Substitutions in an antibody against a sulfurtransferase

Our target is a sulfurtransferase with this sequence: MNLELDQDGHLVDYTIWNPEVAQELAKSLDLELTDWHFEVLAAVRQFYQQFGHSPATRPLIKFLMKTVSPEINNAVLQQQFNTGLVARHLSRLAGIPKPANCL

We start from this antibody Fv: VH: QVQLVQSGAEVKKPGSSVKVSCKASGGSFNDPVIHWVRQAPGQGLEWIGRIIPIFGTANYNQKFKGRATITADKSTSTAYMELSSLRSEDTAVYYCARLRKENSALFAYWGQGTLVTVSS VL: QIQLTQSPSSLSASVGDRVTITCSASSSVEFLYWYQQKPGKAPKAWIYYASNLESGVPSRFSGSGSGTDYTLTISSLQPEDFATYYCQQGNVFGTTFGGGTKVEIK

Backbone model:
């Protein structure tokens, strides 16, 4: 699968995102996405659609606790998405731009 | 293709319990997240709850807390909803449903429904 | 939990009529969804995020609203549109549905 990515490795056109695109992006994290991962990614895309920008870490976790599960915290996301860079990698997997002021 | 196949109709007496199953198939289905919704005859839709398998706990509509138990079997991609202390007002079609991966909170996939009749 | 009140609970209309259904939330919701249900069938996803039509939904359907007040409009009612329509919201601790609006033949 050939994906058009920007200089930060994020999908250029967020409208072409689908579950197959997300699974392709997840390969760089040695991660197989499950149904629950997609509930998270759908919520991340909902944030982007509603607010017009990718979420920073604290707003992201607050939004996910509200929309997906109150058990979500940074440690859960780090473990489940195999990353120490939660905001960046969740935005990348969700096919939205790198969050502003993010590593 | 995503498919949700539910167990068959049941007739139950007041005070008993019912356990409805929902098997998910098609697509990539490690740890499916299944929601439960019911509809009494001639009435509207009522969300019961869901389980996220990695947490091992469920979120419930407050109305059903204490009576509903939602579980999942990861190895068979099957979710279960058990409702105890049945009353005649629990007579309904019970649906399992799954969200579309692209859209938060949109129930895009529904089981065929399981009629549970509670009568003496 | 958030309550959704649909109005009217039922309506009678003729083919060709313009139909408007409302859904009011007890407090502001992030996103609102609509479902169409025909007797004996599971509900079908119809409109997501208040205004976006599902694939295959005819363009005579539209949705609008934000905050607490939402509408579904059918610009020219067709025979296949006679059904019950439900609004729905989802949040951290669950999902609620409106009571439904039954659209019947006049």
């Amino acid at each position: 699968m050939n994906l058009e990515l920007d200089q930060d490795g994020h999908l250029v056109d967020y409208t072409i995102w689908n579950p197959e695109v997300a699974q392709e992006l997840a390969k760089s994290l040695d991660l197989e996405l499950t149904d629950w991962h997609f509930e998270v990614l759908a919520a991340v895309r909902q944030f982007y659609q509603q607010f017009g920008h990718s979420p920073a870490t604290r707003p992201l976790i607050k939004f996910l606790m509200k929309t997906v599960s109150p058990e979500i915290n940074n440690a859960v996301l780090q473990q489940q998405f195999n990353t120490g860079l939660v905001a960046r990698h969740l935005s990348r997997l969700a096919g939205i731009p790198k969050p502003a002021n993010c590593l | 293709q995503v498919q949700l196949v539910q167990s068959g109709a049941e007739v139950k007496k007041p005070g008993s319990s019912v356990k409805v199953s929902c098997k998910a198939s098609g697509g990539s289905f490690n740890d499916p997240v299944i929601h439960w919704v019911r509809q009494a005859p001639g009435q509207g839709l009522e969300w019961i709850g869901r389980i996220i398998p990695i947490f091992g706990t469920a979120n419930y509509n407050q109305k059903f807390k204490g009576r509903a138990t939602i579980t999942a079997d990861k190895s068979t991609s099957t979710a279960y909803m058990e409702l105890s202390s049945l009353r005649s007002e629990d007579t309904a079609v019970y649906y399992c449903a799954r969200l579309r991966k692209e859209n938060s909170a949109l129930f895009a996939y529904w089981g065929q429904g399981t009629l549970v009749t509670v009568s003496s | 939990q958030i309550q959704l009140t649909q109005s009217p609970s039922s309506l009678s209309a003729s083919v060709g009529d313009r139909v408007t259904i409302t859904c009011s939330a007890s407090s502001s919701v992030e996103f609102l969804y609509w479902y169409q249900q025909k007797p004996g069938k599971a509900p079908k996803a119809w409109i997501y995020y208040a205004s976006n039509l599902e694939s295959g939904v005819p363009s005579r359907f539209s949705g609008s609203g934000s905050g607490t007040d939402y509408t579904l409009t059918i610009s020219s009612l067709q025979p296949e549109d006679f059904a019950t329509y439900y609004c729905q919201q989802g949040n951290v601790f669950g999902t609620t549905f409106g009571g439904g609006t039954k659209v019947e033949i006049k």

Nothing here is measured in a lab: the structures are predicted, and each effect is judged by a computed score for the interface.

Round one pairs heavy-chain I52F with light-chain E30N, numbering each chain sequentially. Ile52 rests against target Trp36, while Glu30 only grazes target Gln46 and Gln50. Computed binding goes down, and no reliable pose emerges. The larger ring may crowd Trp36, but we cannot separate the two substitutions.

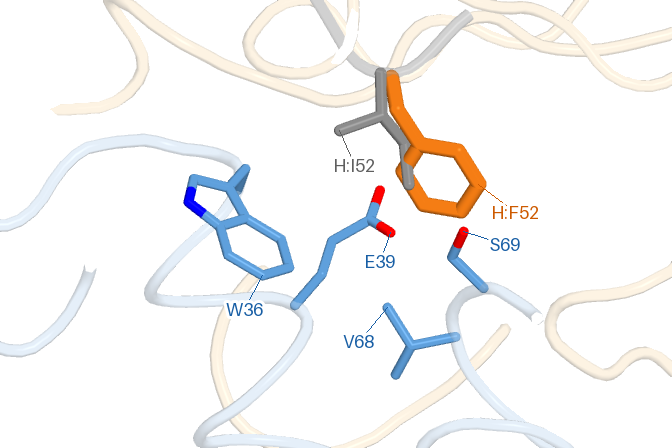
Heavy-chain I52F, with the old side chain gray, the new one orange, and target Trp36, Glu39, Val68 and Ser69 blue. These views use one predicted model apiece and draw its polar contacts as dashes; the discussion ignores those that don't recur across predictions.

Round two returns to the start and makes heavy-chain K101G, removing a side chain that lies against target Phe38. This is predicted to diminish binding. The placement becomes uncertain, perhaps because glycine gives up that packing and loosens CDR-H3.

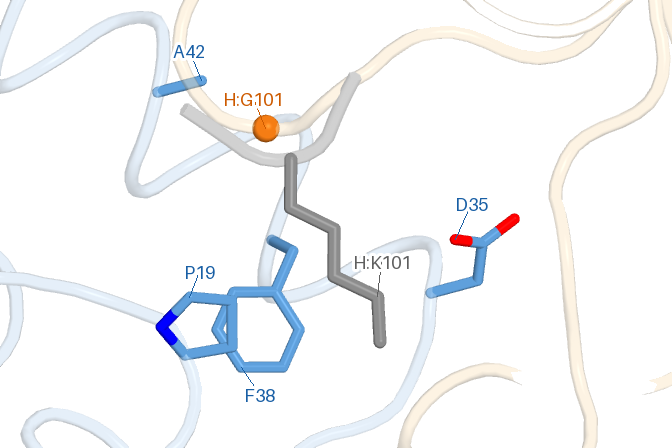
Heavy-chain K101G with target Pro19, Asp35, Phe38 and Ala42.

In round three, heavy-chain N103D changes an asparagine with no consistent target contact. The variant is inferior by the score, so the start remains the running best. There is no dependable pose to explain why, though added negative charge may be unwelcome near the target's acidic residues.

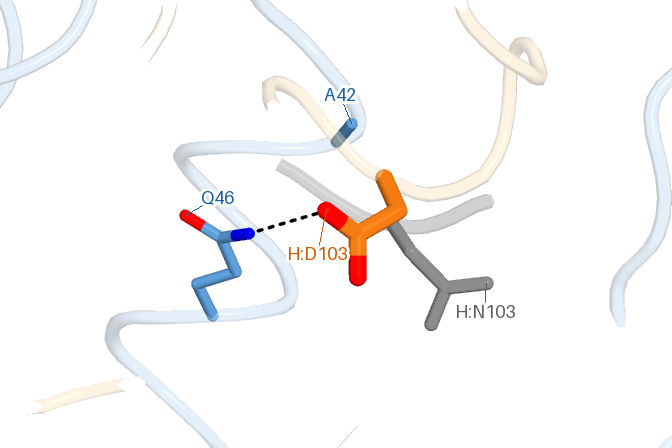
Heavy-chain N103D with target Ala42 and Gln46.

Round four tries heavy-chain A105F, at another CDR-H3 position without a steady partner. Computed binding goes up sharply, and this becomes the running best. Phe105 settles on target Ala42, probably filling space over that small helix residue. Heavy-chain Phe55 also picks up target Ser69 and Ile72, and light-chain Phe31 reaches target Asn18.

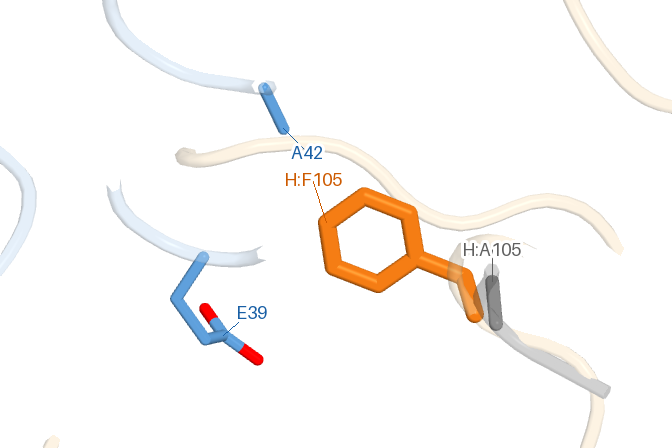
Heavy-chain A105F with target Glu39 and Ala42.

Round five adds light-chain V92L. This CDR-L3 valine nestles among target Ala42, Ala43, Gln46 and Thr67. The substitution is predicted to be strongly deleterious. Leucine meets target Glu39 instead, and heavy-chain Ile52 loses target Trp36, suggesting that the longer side chain fits poorly and disturbs packing elsewhere.

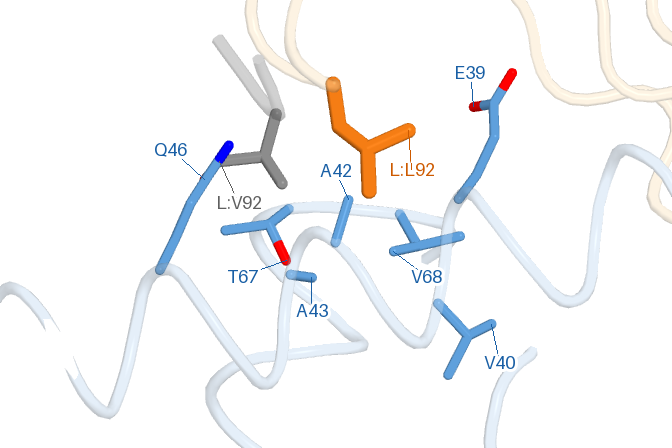
Light-chain V92L with target Glu39, Ala42, Ala43, Gln46 and Thr67.

Round six combines light-chain E30I and Y49L. In the running best, Glu30 forms a salt bridge with target Arg45, and Tyr49 leans on target Asn18. The pair is predicted to diminish binding. The pose shifts, both new side chains merely brush the area around target Gln46, and CDR-H2 loses contacts with target Ser69 and Ile72. Contacts gained elsewhere apparently fail to compensate.

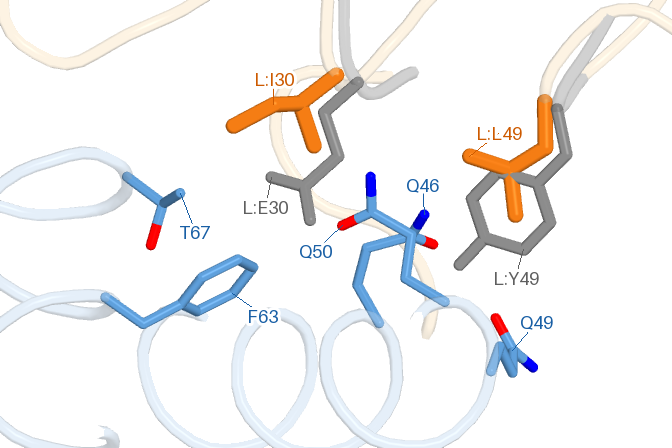
Light-chain E30I and Y49L with target Gln46, Gln49, Gln50, Phe63 and Thr67.

Round seven is heavy-chain R50N, at the CDR-H2 arginine that forms a salt bridge with target Glu39. Computed binding goes down steeply, with no convincing pose. A short, neutral asparagine presumably supplies neither the reach nor the charge to pair with that glutamate.

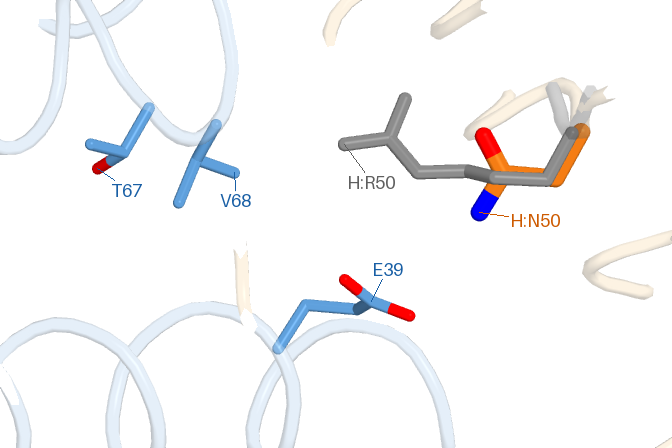
Heavy-chain R50N with target Glu39, Thr67 and Val68.

Round eight revisits the isoleucine on target Trp36 with heavy-chain I52K. The result is far inferior by the score, and the antibody cannot be placed reliably. The likely cost is burying a charge where a compact, nonpolar side chain covered the tryptophan.

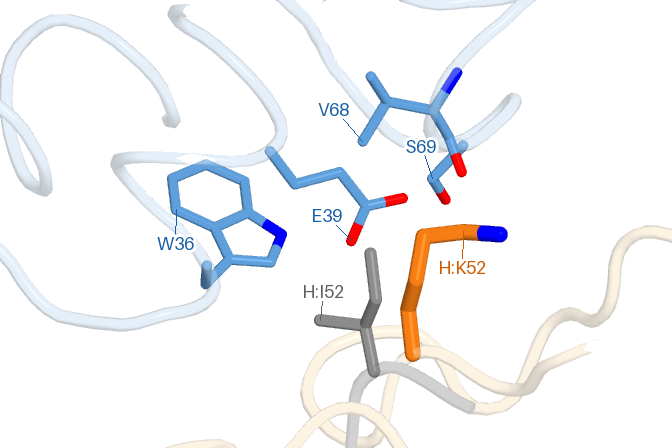
Heavy-chain I52K with target Trp36, Glu39, Val68 and Ser69.

Round nine joins heavy-chain N103D to light-chain F31I. Asn103 now skims target Pro19, and Phe31 lies against target Trp17 and Asn18. Together they are predicted to diminish binding greatly. The pose is unresolved. Losing the flat aromatic surface may add to the penalty we saw for aspartate alone.

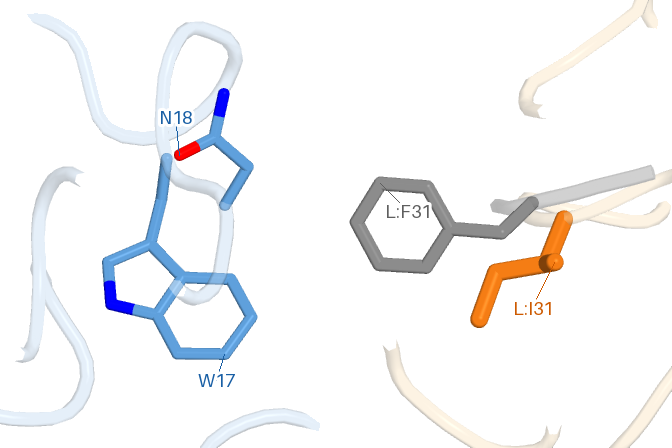
Light-chain F31I with target Trp17 and Asn18.

In round ten, heavy-chain N103Q lengthens that same amide beside target Pro19. It is predicted to be neutral, and we keep asparagine. Glutamine only grazes target Pro19 and Glu20, as we might expect at the rim of an interface.

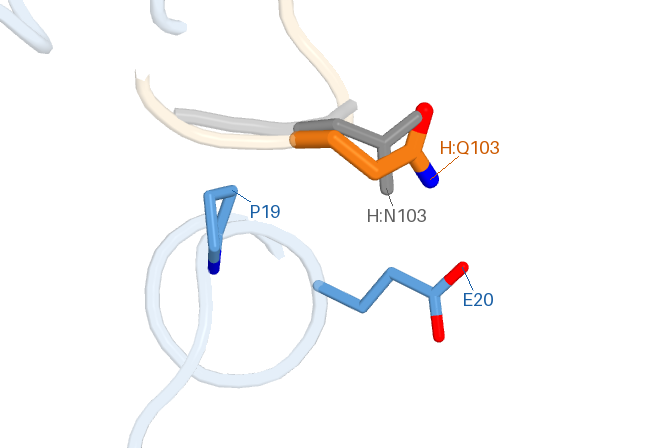
Heavy-chain N103Q with target Pro19 and Glu20.

Round eleven brings heavy-chain V33R. This CDR-H1 valine sits against target Asp35, Trp36 and Glu39, and its backbone hydrogen-bonds to Asp35. Computed binding goes down a long way, leaving no trustworthy pose. Despite the nearby acids, arginine is probably too large for so snug a site.

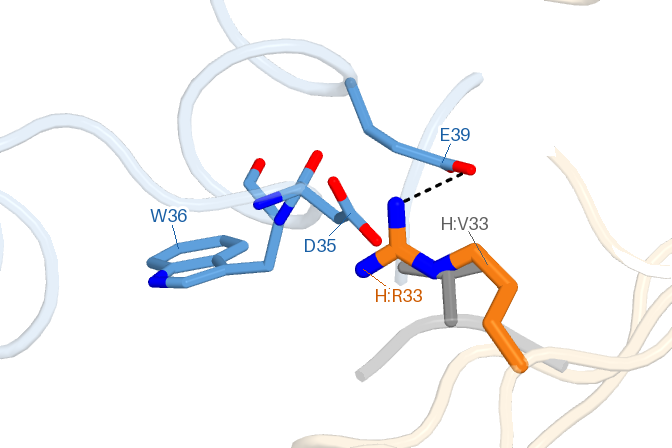
Heavy-chain V33R with target Asp35, Trp36 and Glu39.

Round twelve, heavy-chain N103M, swaps the asparagine near target Pro19 for a nonpolar side chain. The score is essentially unchanged, and the running best stands. Methionine hardly engages Pro19 either, although heavy-chain Arg50 gains a hydrogen bond to the backbone of target Thr67. With glutamine and methionine both tolerated, charge looks like aspartate's problem.

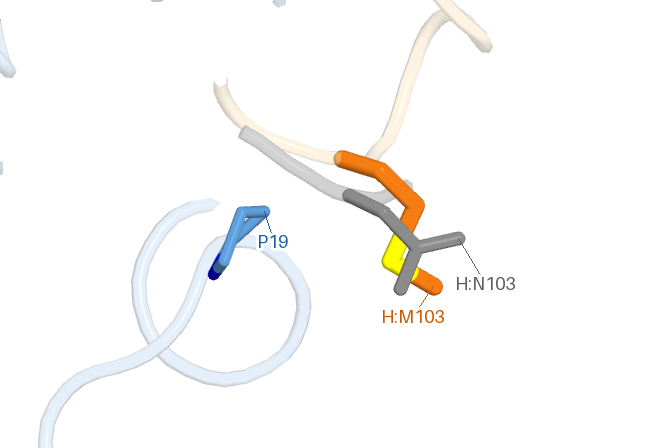
Heavy-chain N103M with target Pro19.

Round thirteen makes heavy-chain F55R. The phenylalanine is surrounded by target Trp36, Ser69, Glu71, Ile72 and Val76. The change is predicted to be severely deleterious, and no pose is well supported. This partly hydrophobic pocket seems to prefer a ring to a charge, even with Glu71 close by.

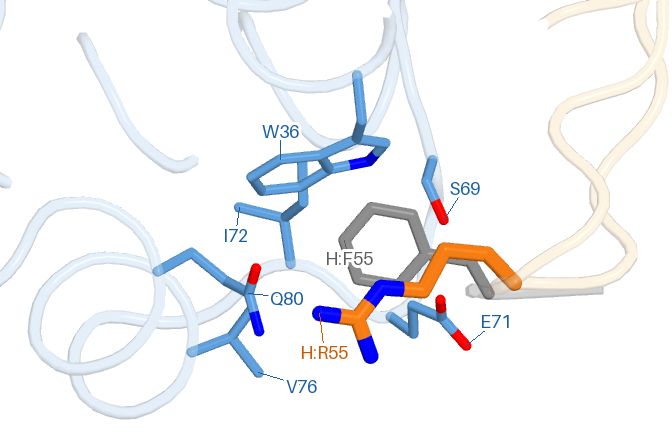
Heavy-chain F55R with target Trp36, Ser69, Glu71, Ile72 and Val76.

Round fourteen couples heavy-chain F55N and K101Y. Phe55 occupies that pocket, while Lys101 now forms a salt bridge with target Glu32. The variant is inferior by the score. In a shifted pose, Tyr101 spreads over target Trp17, Asp35, Phe38 and Glu39, but Asn55 only brushes target Glu71, and light-chain Glu30 loses its salt bridge. The new packing apparently does not repay the losses.

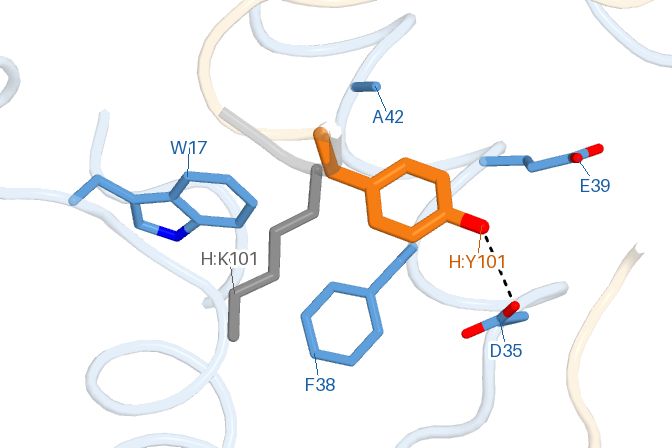
Heavy-chain K101Y with target Trp17, Asp35, Phe38 and Glu39.

Round fifteen couples heavy-chain E102G and S104Y. Glu102 lightly touches target Pro19 and Glu20, and Ser104 rests on Pro19. The pair is predicted to boost binding, and both join Phe105 in the running best. Tyr104 covers target Trp17, Pro19, Phe38 and Ala42, while Gly102 makes little contact and heavy-chain Val33 loses its backbone hydrogen bond. Covering that hydrophobic patch could explain the gain, but so could removing an acid near Glu20.

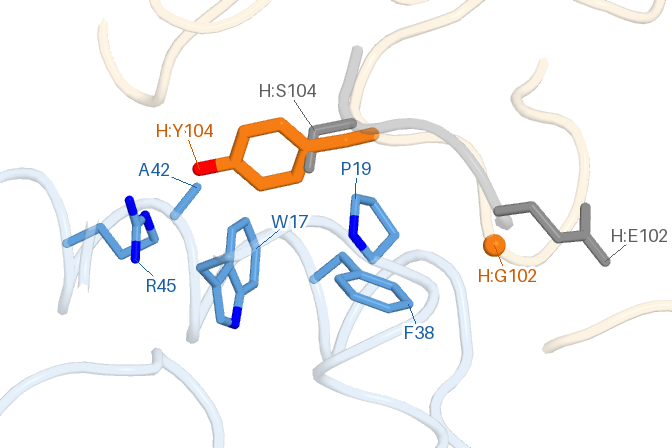
Heavy-chain E102G and S104Y with target Trp17, Pro19, Phe38 and Ala42.

Round sixteen is heavy-chain P32A, at a proline that scarcely meets target Asp35. Computed binding goes up, and we carry the alanine forward. It makes little contact itself, but neighboring heavy-chain Asp31 gains a backbone-to-backbone hydrogen bond with Asp35, and heavy-chain Arg50 bonds to the backbone of target Thr67 and Val68. Releasing proline's constraint may let CDR-H1 settle more comfortably.

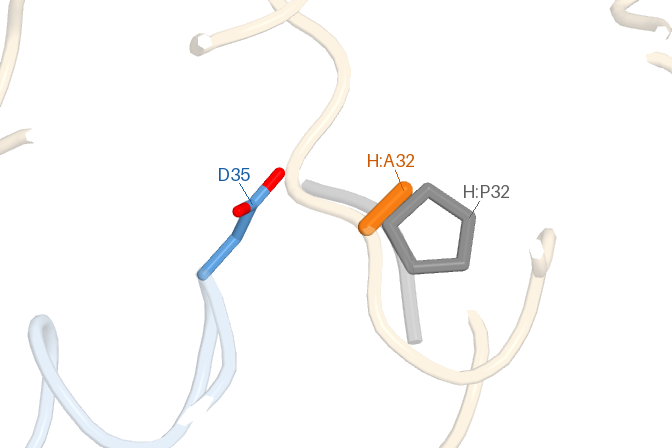
Heavy-chain P32A with target Asp35.

Round seventeen tests heavy-chain F55L with Y104K, changing the rings in the target's Trp36 pocket and on its Trp17 patch. This variant is far inferior by the score. Leu55 retains only target Trp36 and Ser69, and Lys104 only target Ala42. Light-chain Tyr49 gains contacts with target Asn18 and Glu20, but thinner packing at either or both sites probably outweighs them.

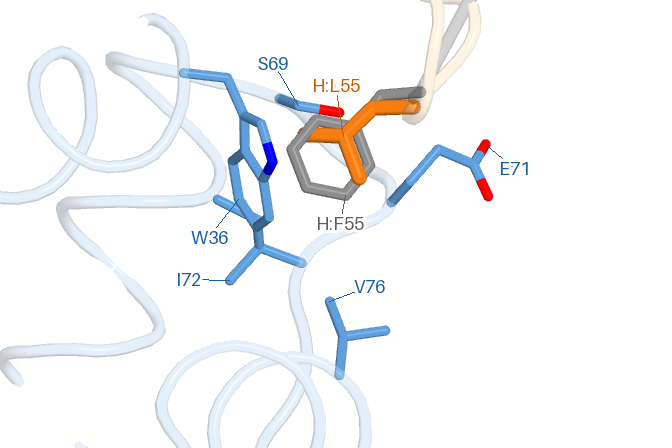
Heavy-chain F55L with target Trp36, Ser69, Glu71, Ile72 and Val76.

Round eighteen tries heavy-chain G102T, where glycine skims target Pro19, Gln23, Asp35 and Phe38. Computed binding holds level, so glycine stays. Threonine just brushes Pro19, and heavy-chain Lys101 loses its packing against target Glu32. Glycine's flexibility therefore seems dispensable here.

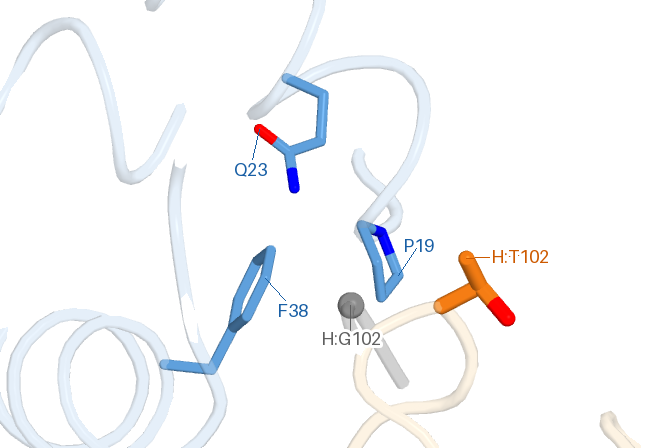
Heavy-chain G102T with target Pro19, Gln23 and Phe38.

The best design overall carries heavy-chain P32A, E102G, S104Y and A105F. It is far superior to the start by the score, and its interface is confidently predicted.

Here is its sequence: VH: QVQLVQSGAEVKKPGSSVKVSCKASGGSFNDAVIHWVRQAPGQGLEWIGRIIPIFGTANYNQKFKGRATITADKSTSTAYMELSSLRSEDTAVYYCARLRKGNYFLFAYWGQGTLVTVSS VL: QIQLTQSPSSLSASVGDRVTITCSASSSVEFLYWYQQKPGKAPKAWIYYASNLESGVPSRFSGSGSGTDYTLTISSLQPEDFATYYCQQGNVFGTTFGGGTKVEIK

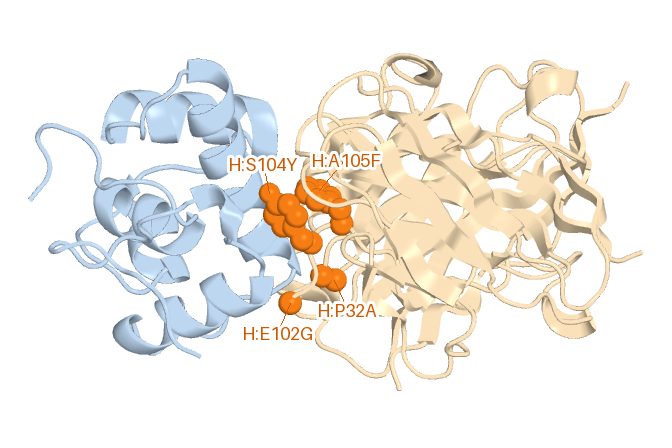
The final complex, with the target pale blue, the antibody pale orange and the side chains that differ from the start as orange spheres.

So what does this target want? The predictions favor aromatic rings on its hydrophobic surfaces: heavy-chain Phe55 between target Trp36, Ile72 and Val76, heavy-chain Phe105 over target Ala42, and probably heavy-chain Tyr104 against target Trp17, Pro19 and Phe38. They favor compact, branched, nonpolar side chains at heavy-chain Val33 and Ile52 beside target Trp36, and at light-chain Val92 beside target Ala43. They also prefer alanine to proline at heavy-chain position 32.

Around that packing, the favored design matches charges. Heavy-chain Arg50 with target Glu39 has the clearest support. The modelled interface also pairs heavy-chain Arg98 with target Asp35, heavy-chain Lys101 with target Glu32, and light-chain Glu30 with target Arg45.

Heavy-chain positions 102 and 103 appear to tolerate several uncharged residues. What the predictions advise against is aspartate at heavy-chain 103, glycine at heavy-chain 101, positive charge at heavy-chain 52 or 55, the loss of heavy-chain Arg50, and extra bulk at either of those closely fitted valines.